Fitting a helical minibinder to an Aha1-like domain

The site posed a problem of mixed chemistry. A helical stretch of the target offered tryptophan, methionine, proline and small aliphatic side chains, but acidic residues and polar loops lay right beside them. A binder had to cover the greasy surface without stranding the neighbouring charges. The target was an Activator of Hsp90 ATPase homologue 1/2-like C-terminal domain-containing protein from Actinomycetes, and the binder was a helical design of 68 residues. All structures and effects on binding described here were computed rather than measured.

Target sequence: MSGSLSALGTASRTARTARLDRVLPATPDEVWRAWTEPDRLPHWFGPVLKGIPGPGVEYVLEGRGEHGDTIVCRVLAWEPSTRLRVTWRYTGETESELRLDLSPTEDGGTRLLLEHVGFGPEADPVDYAAGWHMYTDNLEAHLAGTPGVADSDARWMELMPVYAAASAD

Starting binder: SEDERLIRRFARQIERHAGRGEADEAWDAHERIVKVLRRAGPLSPELSRHKNEAAAQAHDVRVAAERQ

In silico complex, binder last:
């Protein structure tokens, strides 16, 4: 079948969470910049439409799909190269919270703990976990200087059934 | 909405194909859901769960077919 599915995260509809624990081939500072700099975000996630991420700042990311959806983010905690907490309000969804924790590995990489919590009923944690898995695959490629996932929808299509099967209660 | 009706129809197709062990057909119906989702707005929670339950069945029948 297609593609490796190593480094599988988790989704919980009961806890309203999605979680990933990944090792990335870049220093914590490089990972931090990939998440926080408007000229880096488009290479693996999507463009910043308004604002610039920073302490206490509200900024807006482009959403996925063909609807003009947006994601309104407000920075709750800003600890460069270590810890980022932002609110996350996708168009039509209840505001949730994205949590990132970065720590160095012995070989010069970064352990990324990603937790997305507080999903309202409009958001399925399975969809989000698969989405973050796909975007983190792109982040890893970006940090390694290799081509990213050319078709994000196709990658998400592969991942979503895996997360749905693993998360069945 | 029309997108929600399509997604529900394809989710039922997945369930029928998975129940018959027809892995390729179940997967094709899952792919059709993903294509609709590119243009669909937010789904009701019930429909989102239904499509994901169907996707889990497509996954399981595909894994079973790979072992043969």
């Amino acid at each position: 079948m297609s593609g490796s599915l190593s480094a599988l995260g988790t989704a919980s509809r009961t806890a309203r969470t999605a979680r990933l624990d990944r090792v990335l081939p870049a220093t914590p500072d490089e990972v931090w910049r990939a998440w926080t700099e408007p000229d880096r975000l488009p290479h693996w996630f999507g463009p910043v439409l308004k604002g610039i991420p920073g302490p206490g700042v509200e900024y807006v990311l482009e959403g996925r799909g063909e609807h003009g959806d947006t994601i309104v983010c407000r920075v709750l905690a800003w600890e460069p190269s270590t810890r980022l907490r932002v609110t996350w309000r996708y168009t039509g969804e209840t505001e949730s919270e994205l949590r990132l924790d970065l720590s160095p590995t012995e070989d010069g990489g970064t352990r990324l703990l990603l937790e997305h919590v507080g999903f309202g009923p409009e958001a399925d944690p399975v969809d989000y976990a698969a989405g973050w898995h796909m975007y983190t695959d792109n982040l890893e490629a970006h940090l390694a200087g290799t081509p990213g996932v050319a078709d994000s929808d196709a990658r998400w299509m592969e991942l979503m059934p895996v997360y749905a099967a693993a998360s069945a209660d | 909405s029309e997108d929600e009706r399509l997604i529900r129809r394809f989710a039922r197709q997945i369930e029928r194909h998975a129940g018959r062990g027809e892995a390729d057909e179940a997967w094709d119906a899952h792919e059709r859901i993903v294509k609709v989702l590119r243009r669909a707005g937010p789904l009701s929670p019930e429909l989102s769960r239904h499509k994901n339950e169907a996707a889990a069945q497509a996954h399981d029948v595909r894994v079973a077919a790979e072992r043969q």

In the starting model, the binder's second helix laid W27, H30, E31 and V34 against the target helix carrying W156, M157 and P161, while binder R38 formed a salt bridge with target D153. From the third helix, S48, K51 and N52 engaged target D124 and D127, and A55, A56 and H59 covered the target from M160 to A165. Each step was made on the baseline, meaning the best design up to that point, and compared with it.

Step 1. Given A to L at binder position 55, predicted binding dropped sharply. The alanine, on the third helix, had rested against target M160 and P161. Leucine might seem a natural partner for these nonpolar residues, but the variant could not be placed on the target with any confidence. The extra bulk may not have fitted the interface as it then stood. The starting design remained the baseline.

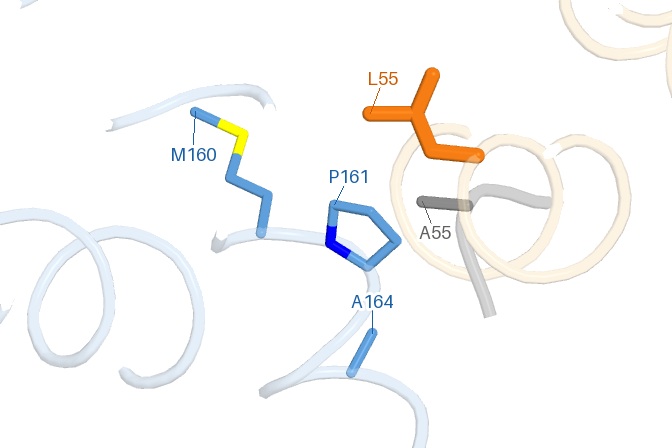
A to L at binder position 55 near target M160, P161 and A164, with the old side chain in gray, the new one in orange and target residues in blue. Each close-up shows one of several predicted models, with close polar atoms joined by dashes; the text follows the consensus of the predictions, so the two can differ.

Step 2. With R to Y at position 62, the binder was predicted to bind far more loosely. This third-helix arginine had made no consistent contact with the target, yet the tyrosine variant had no reliable docking geometry. No lost interaction accounted for the result, and the arginine stayed.

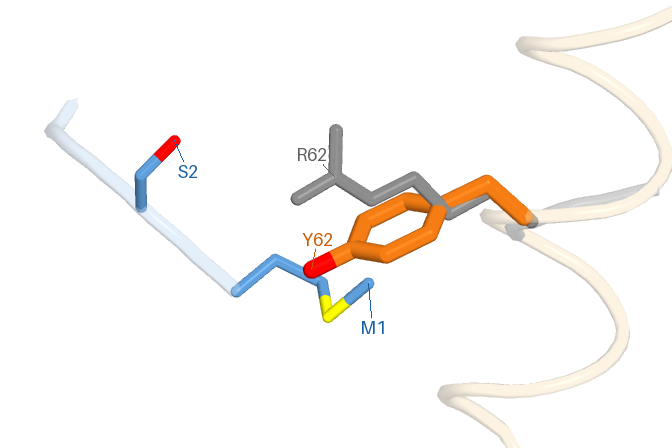
R to Y at position 62, with the variant superimposed on the earlier pose and target M1 and S2 drawn.

Step 3. V to F at position 34 helped predicted binding greatly. From the second helix, valine had touched target W156 and M157. Phenylalanine kept both and reached M160 too, although binder L37 lost its contact with W156. A broad aromatic ring packs well against tryptophan and pliable methionine side chains, so it probably filled this patch more completely than the short valine had. This variant became the baseline.

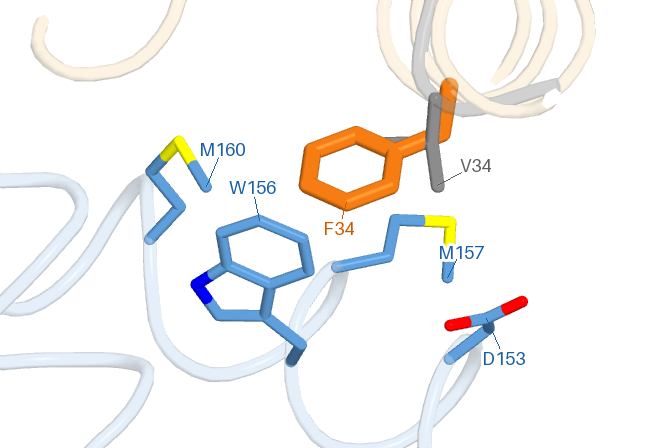
V to F at position 34, among target D153, W156, M157 and M160.

Step 4. F to R at position 34, together with K to Y at position 51, yielded a binder with a much weaker predicted grip. It docked in a different pose, where R34 paired with target E62 and Y51 lay against target P42 and P47. The phenylalanine's nonpolar packing and the lysine's salt bridge to target D127 were both gone. Either loss could have unseated the binder, and neither substitution was kept.

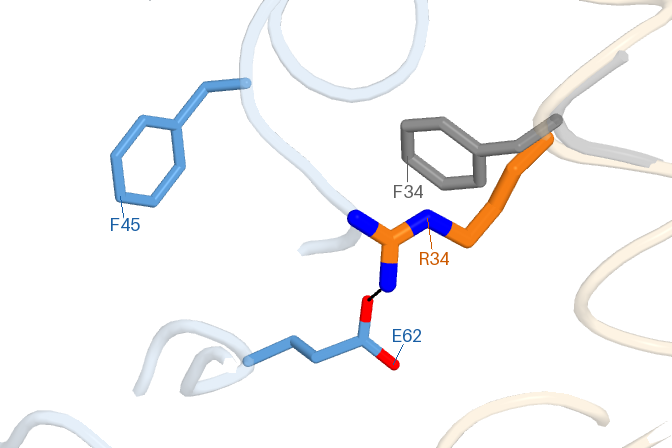
F to R at position 34, with the old binder superimposed on the new pose and target F45 and E62 drawn.

Step 5. After F to M at position 34 and A to E at position 56, the binder showed a large loss in computed affinity. Methionine touched the same target residues as phenylalanine, while E56 kept target A165 but lost A164. Other contacts rearranged, with binder H30, N52 and H59 losing their packing on target P161, V126 and V162, respectively. A flexible chain may have been a poor replacement for the ring, or a carboxylate may have been unwelcome against the target's alanines. The causes could not be separated, and the baseline stood.

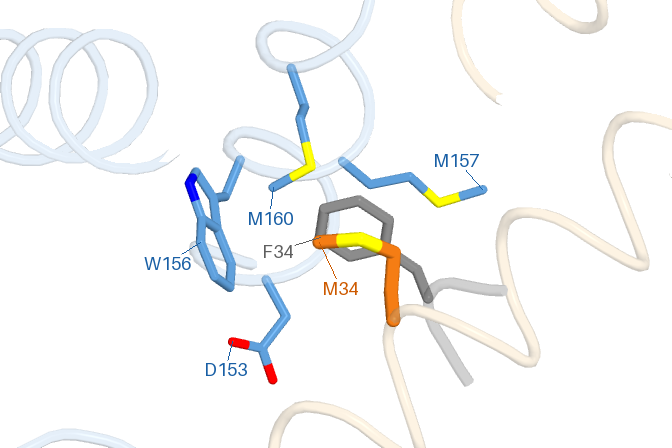
F to M at position 34, beside target D153, W156, M157 and M160.

Step 6. For A to L at position 55, now in the presence of F34, binding was expected to be stronger than the baseline's. In this background the alanine had touched only target P161. Leucine reached M160 as well, and binder N52 gained contact with target A164. The only difference from step 1 was the residue at position 34, which suggested that the phenylalanine had seated the binder in a way that let leucine share M160. L55 was carried forward.

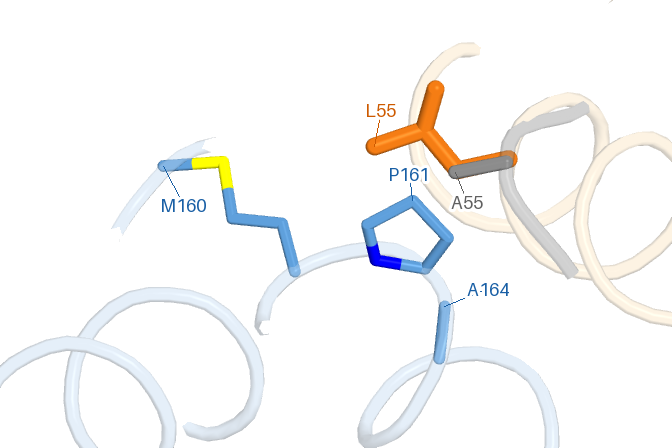
A to L at position 55, facing target M160, P161 and A164.

Step 7. Given H to Y at both positions 30 and 59, modelled binding fell steeply. On the second helix, Y30 preserved the histidine's hydrogen bond to the backbone of target M157 and its packing on M157 and P161. On the third, Y59 still covered target P161, V162 and A165. Binder K51 gained a salt bridge to target D124, but N52 lost target D127 and A164, and W27 lost target E158. These indirect changes did not show which tyrosine was responsible, and the pair was set aside.

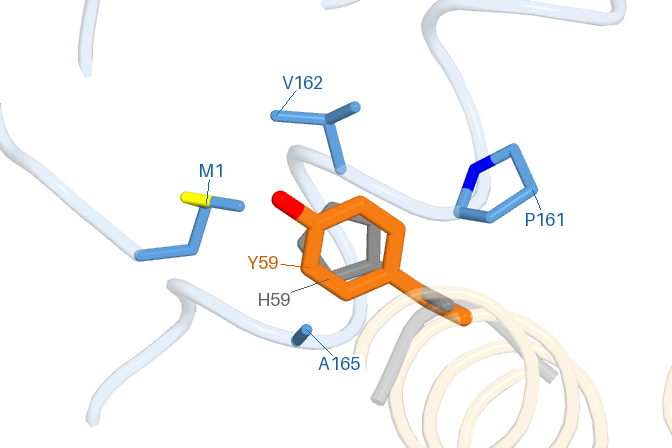
H to Y at position 59, with target M1, P161, V162 and A165.

Step 8. With H to Y at position 59 alone, the binder was predicted to hold the target much more loosely, so this substitution could suffice to explain step 7. Tyrosine again kept the histidine's partners. Binder S48 gained a hydrogen bond to target D127, but W27 once more left target E158 and N52 left target A164. Perhaps the longer ring disturbed the seating of both helices. H59 was retained.

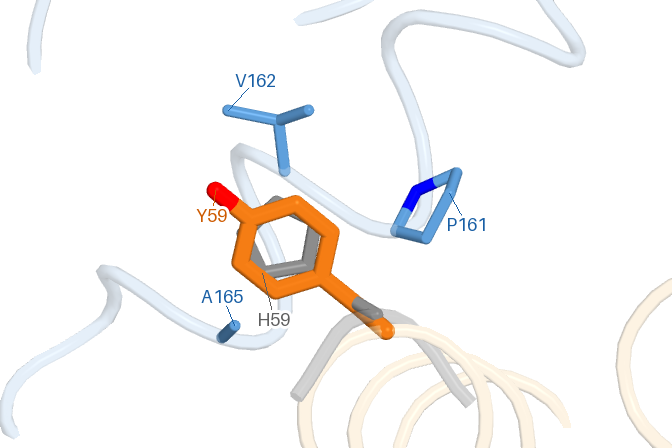
H to Y at position 59, against target P161, V162 and A165.

Step 9. R to E at position 49 hurt predicted binding badly. This third-helix arginine had sat near target R13, so reversing its charge looked chemically sensible. The glutamate, however, only packed against R13 and formed no salt bridge. Meanwhile binder R38 lost its salt bridge to target D153, and W27 lost target E158. Those distant losses may have outweighed any relief of repulsion, and the baseline was unchanged.

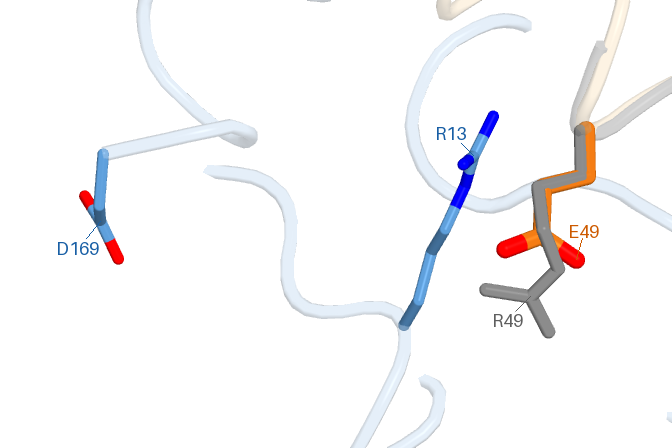
R to E at position 49, with target R13 and D169.

Step 10. H to Y at position 30, combined with R to E at position 49, yielded a binder predicted to grip about as firmly as the baseline. Y30 reproduced the histidine's interactions, and E49 only grazed target R13. Binder P42 gained target E122 and K51 gained D124, while binder P45 lost target P121 and N52 lost D127 and A164. Comparison with step 9 suggested that Y30 had offset the cost of E49, though its own contacts did not reveal how. The variant was not adopted.

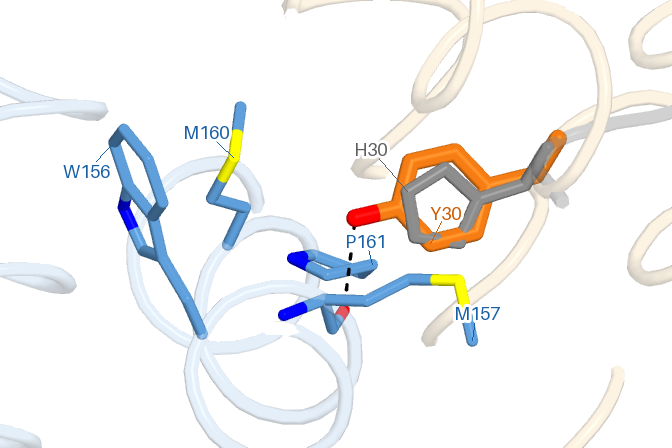
H to Y at position 30, alongside target W156, M157, M160 and P161.

Step 11. After V to L at position 63, the binder lost a great deal of predicted affinity. Neither side chain at this third-helix position made a lasting target contact, yet the pose shifted. Binder F34, L37 and R38 picked up target A154, M157 and D151, respectively, while W27 came away from target E158 and P161 and H30 lost its backbone hydrogen bond. The effect was presumably indirect, perhaps through the packing of the binder's own helices. V63 stayed.

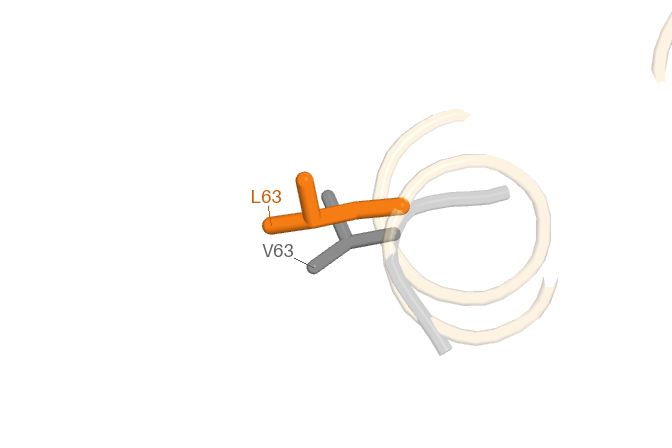
V to L at position 63, with the old binder superimposed on the new pose and no target residue near enough to draw.

Step 12. For R to K at position 38 with R to E at position 49, expected binding was far weaker than the baseline's. Arginine 38, on the second helix, had formed salt bridges with target E66 and D153, whereas lysine merely brushed D153. E49 made only glancing contact with target R13 and D124. Arginine's longer reach and broad guanidinium group probably suited the span between the acids, but E49 had been costly alone, so the lysine could not be assigned the blame. Both were discarded.

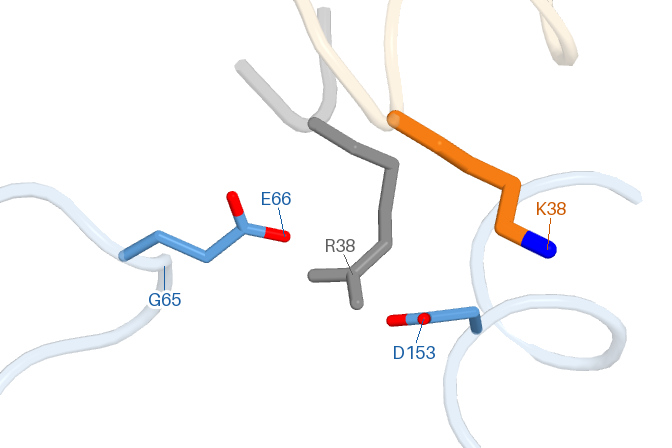
R to K at position 38, near target G65, E66 and D153.

Step 13. Given R to E at position 8, predicted binding stayed about level. The position lay on the first helix, and neither residue engaged the target in any sustained way, which probably explained why a full charge reversal mattered so little. The baseline kept its arginine.

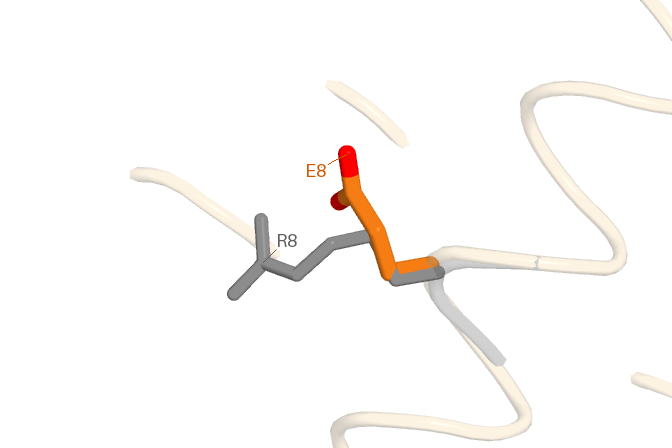
R to E at position 8, with no target residue within drawing range.

Step 14. With W to Y at position 27 and H to Y at position 30, the binder was predicted to bind much as before. On the second helix, the smaller Y27 still covered target P161 but no longer touched E158, and Y30 behaved like the histidine. Losing E158, seen in several poorer variants, was thus not always accompanied by a penalty, although the two substitutions might have offset each other. Neither was taken forward here.

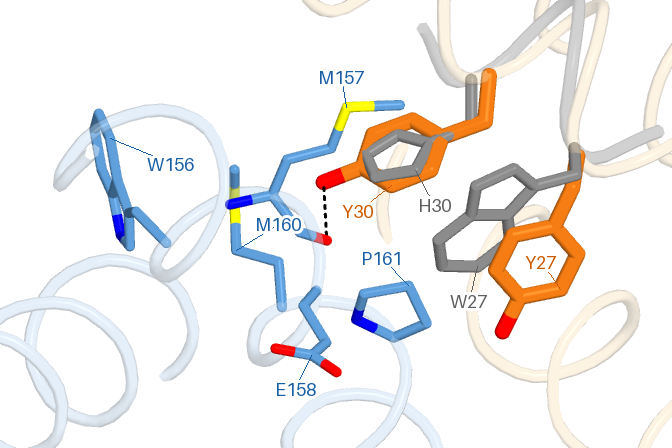
W to Y at position 27 and H to Y at position 30, with target W156, M157, E158, M160 and P161.

Step 15. H to Y at position 30, paired with L to P at position 43, helped predicted binding. Y30 kept the hydrogen bond to the target M157 backbone and the packing on M157 and P161, and binder W27 gained contact with M157. In the loop between the second and third helices, leucine had just skimmed target E122, and proline made no persistent contact. Proline restricts the backbone and may have steadied that loop, while tyrosine offered a larger face to the target. Neither was tested alone, so the credit belonged to the pair, and both entered the baseline.

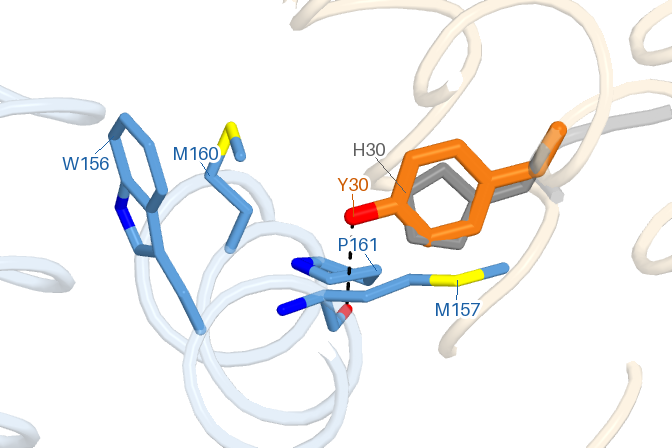
H to Y at position 30, next to target W156, M157, M160 and P161.

Step 16. R to E at position 38, with H to F at position 59, yielded a binder whose predicted grip was far weaker. No trustworthy pose emerged. Despite lying near target R64, the arginine had paired with target D153, and glutamate would have set acid against acid. Phenylalanine put a larger ring over target P161, V162 and A165, where tyrosine had already fared poorly. Either could have been responsible, and neither was kept.

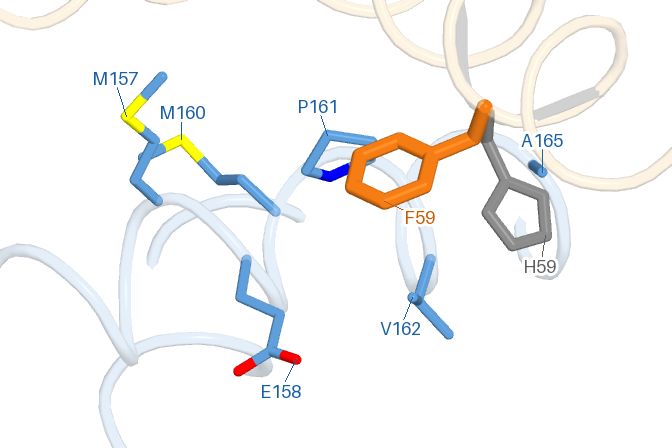
H to F at position 59, with the variant superimposed on the earlier pose and target M157, E158, M160, P161, V162 and A165 drawn.

The best design overall came from step 15. It carried H to Y at position 30, V to F at 34, L to P at 43 and A to L at 55. Its interface was modelled with confidence, and its predicted binding was far better than the starting design's.

Final binder: SEDERLIRRFARQIERHAGRGEADEAWDAYERIFKVLRRAGPPSPELSRHKNEALAQAHDVRVAAERQ

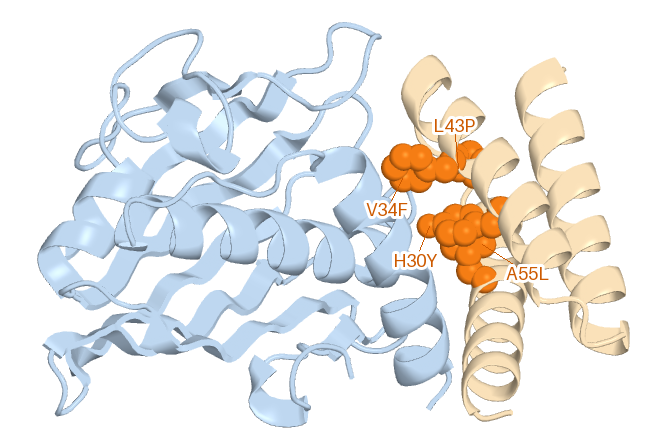
The final complex, with the target in pale blue, the binder in pale orange and the side chains that differ from the start as orange spheres.

For this target, the predictions favored close nonpolar coverage of the helix from W156 to A165. Binder position 34 did best with phenylalanine against target W156, M157 and M160, and position 55 preferred leucine over target M160 and P161, but only once F34 was present. Aromatic residues at binder positions 27 and 30 covered target M157 and P161, with position 30 also hydrogen bonding to the backbone. Tyrosine there was favored in combination with proline at loop position 43. Toward the end of the target helix, the best models kept the compact A56 and H59.

Around that patch, the predictions favored retaining polar partners for the target's acids: binder R38 for D153, K51 for D127, and S48 and N52 for D124, with N52 also reaching D127. Variants that replaced R38 or K51 all scored poorly, though each carried a second substitution. The predictions argued against rings larger than histidine at position 59, against reversing the charge at 49 on its own, and against assuming that positions such as 62 and 63 were free to change because they lacked steady contact with the target.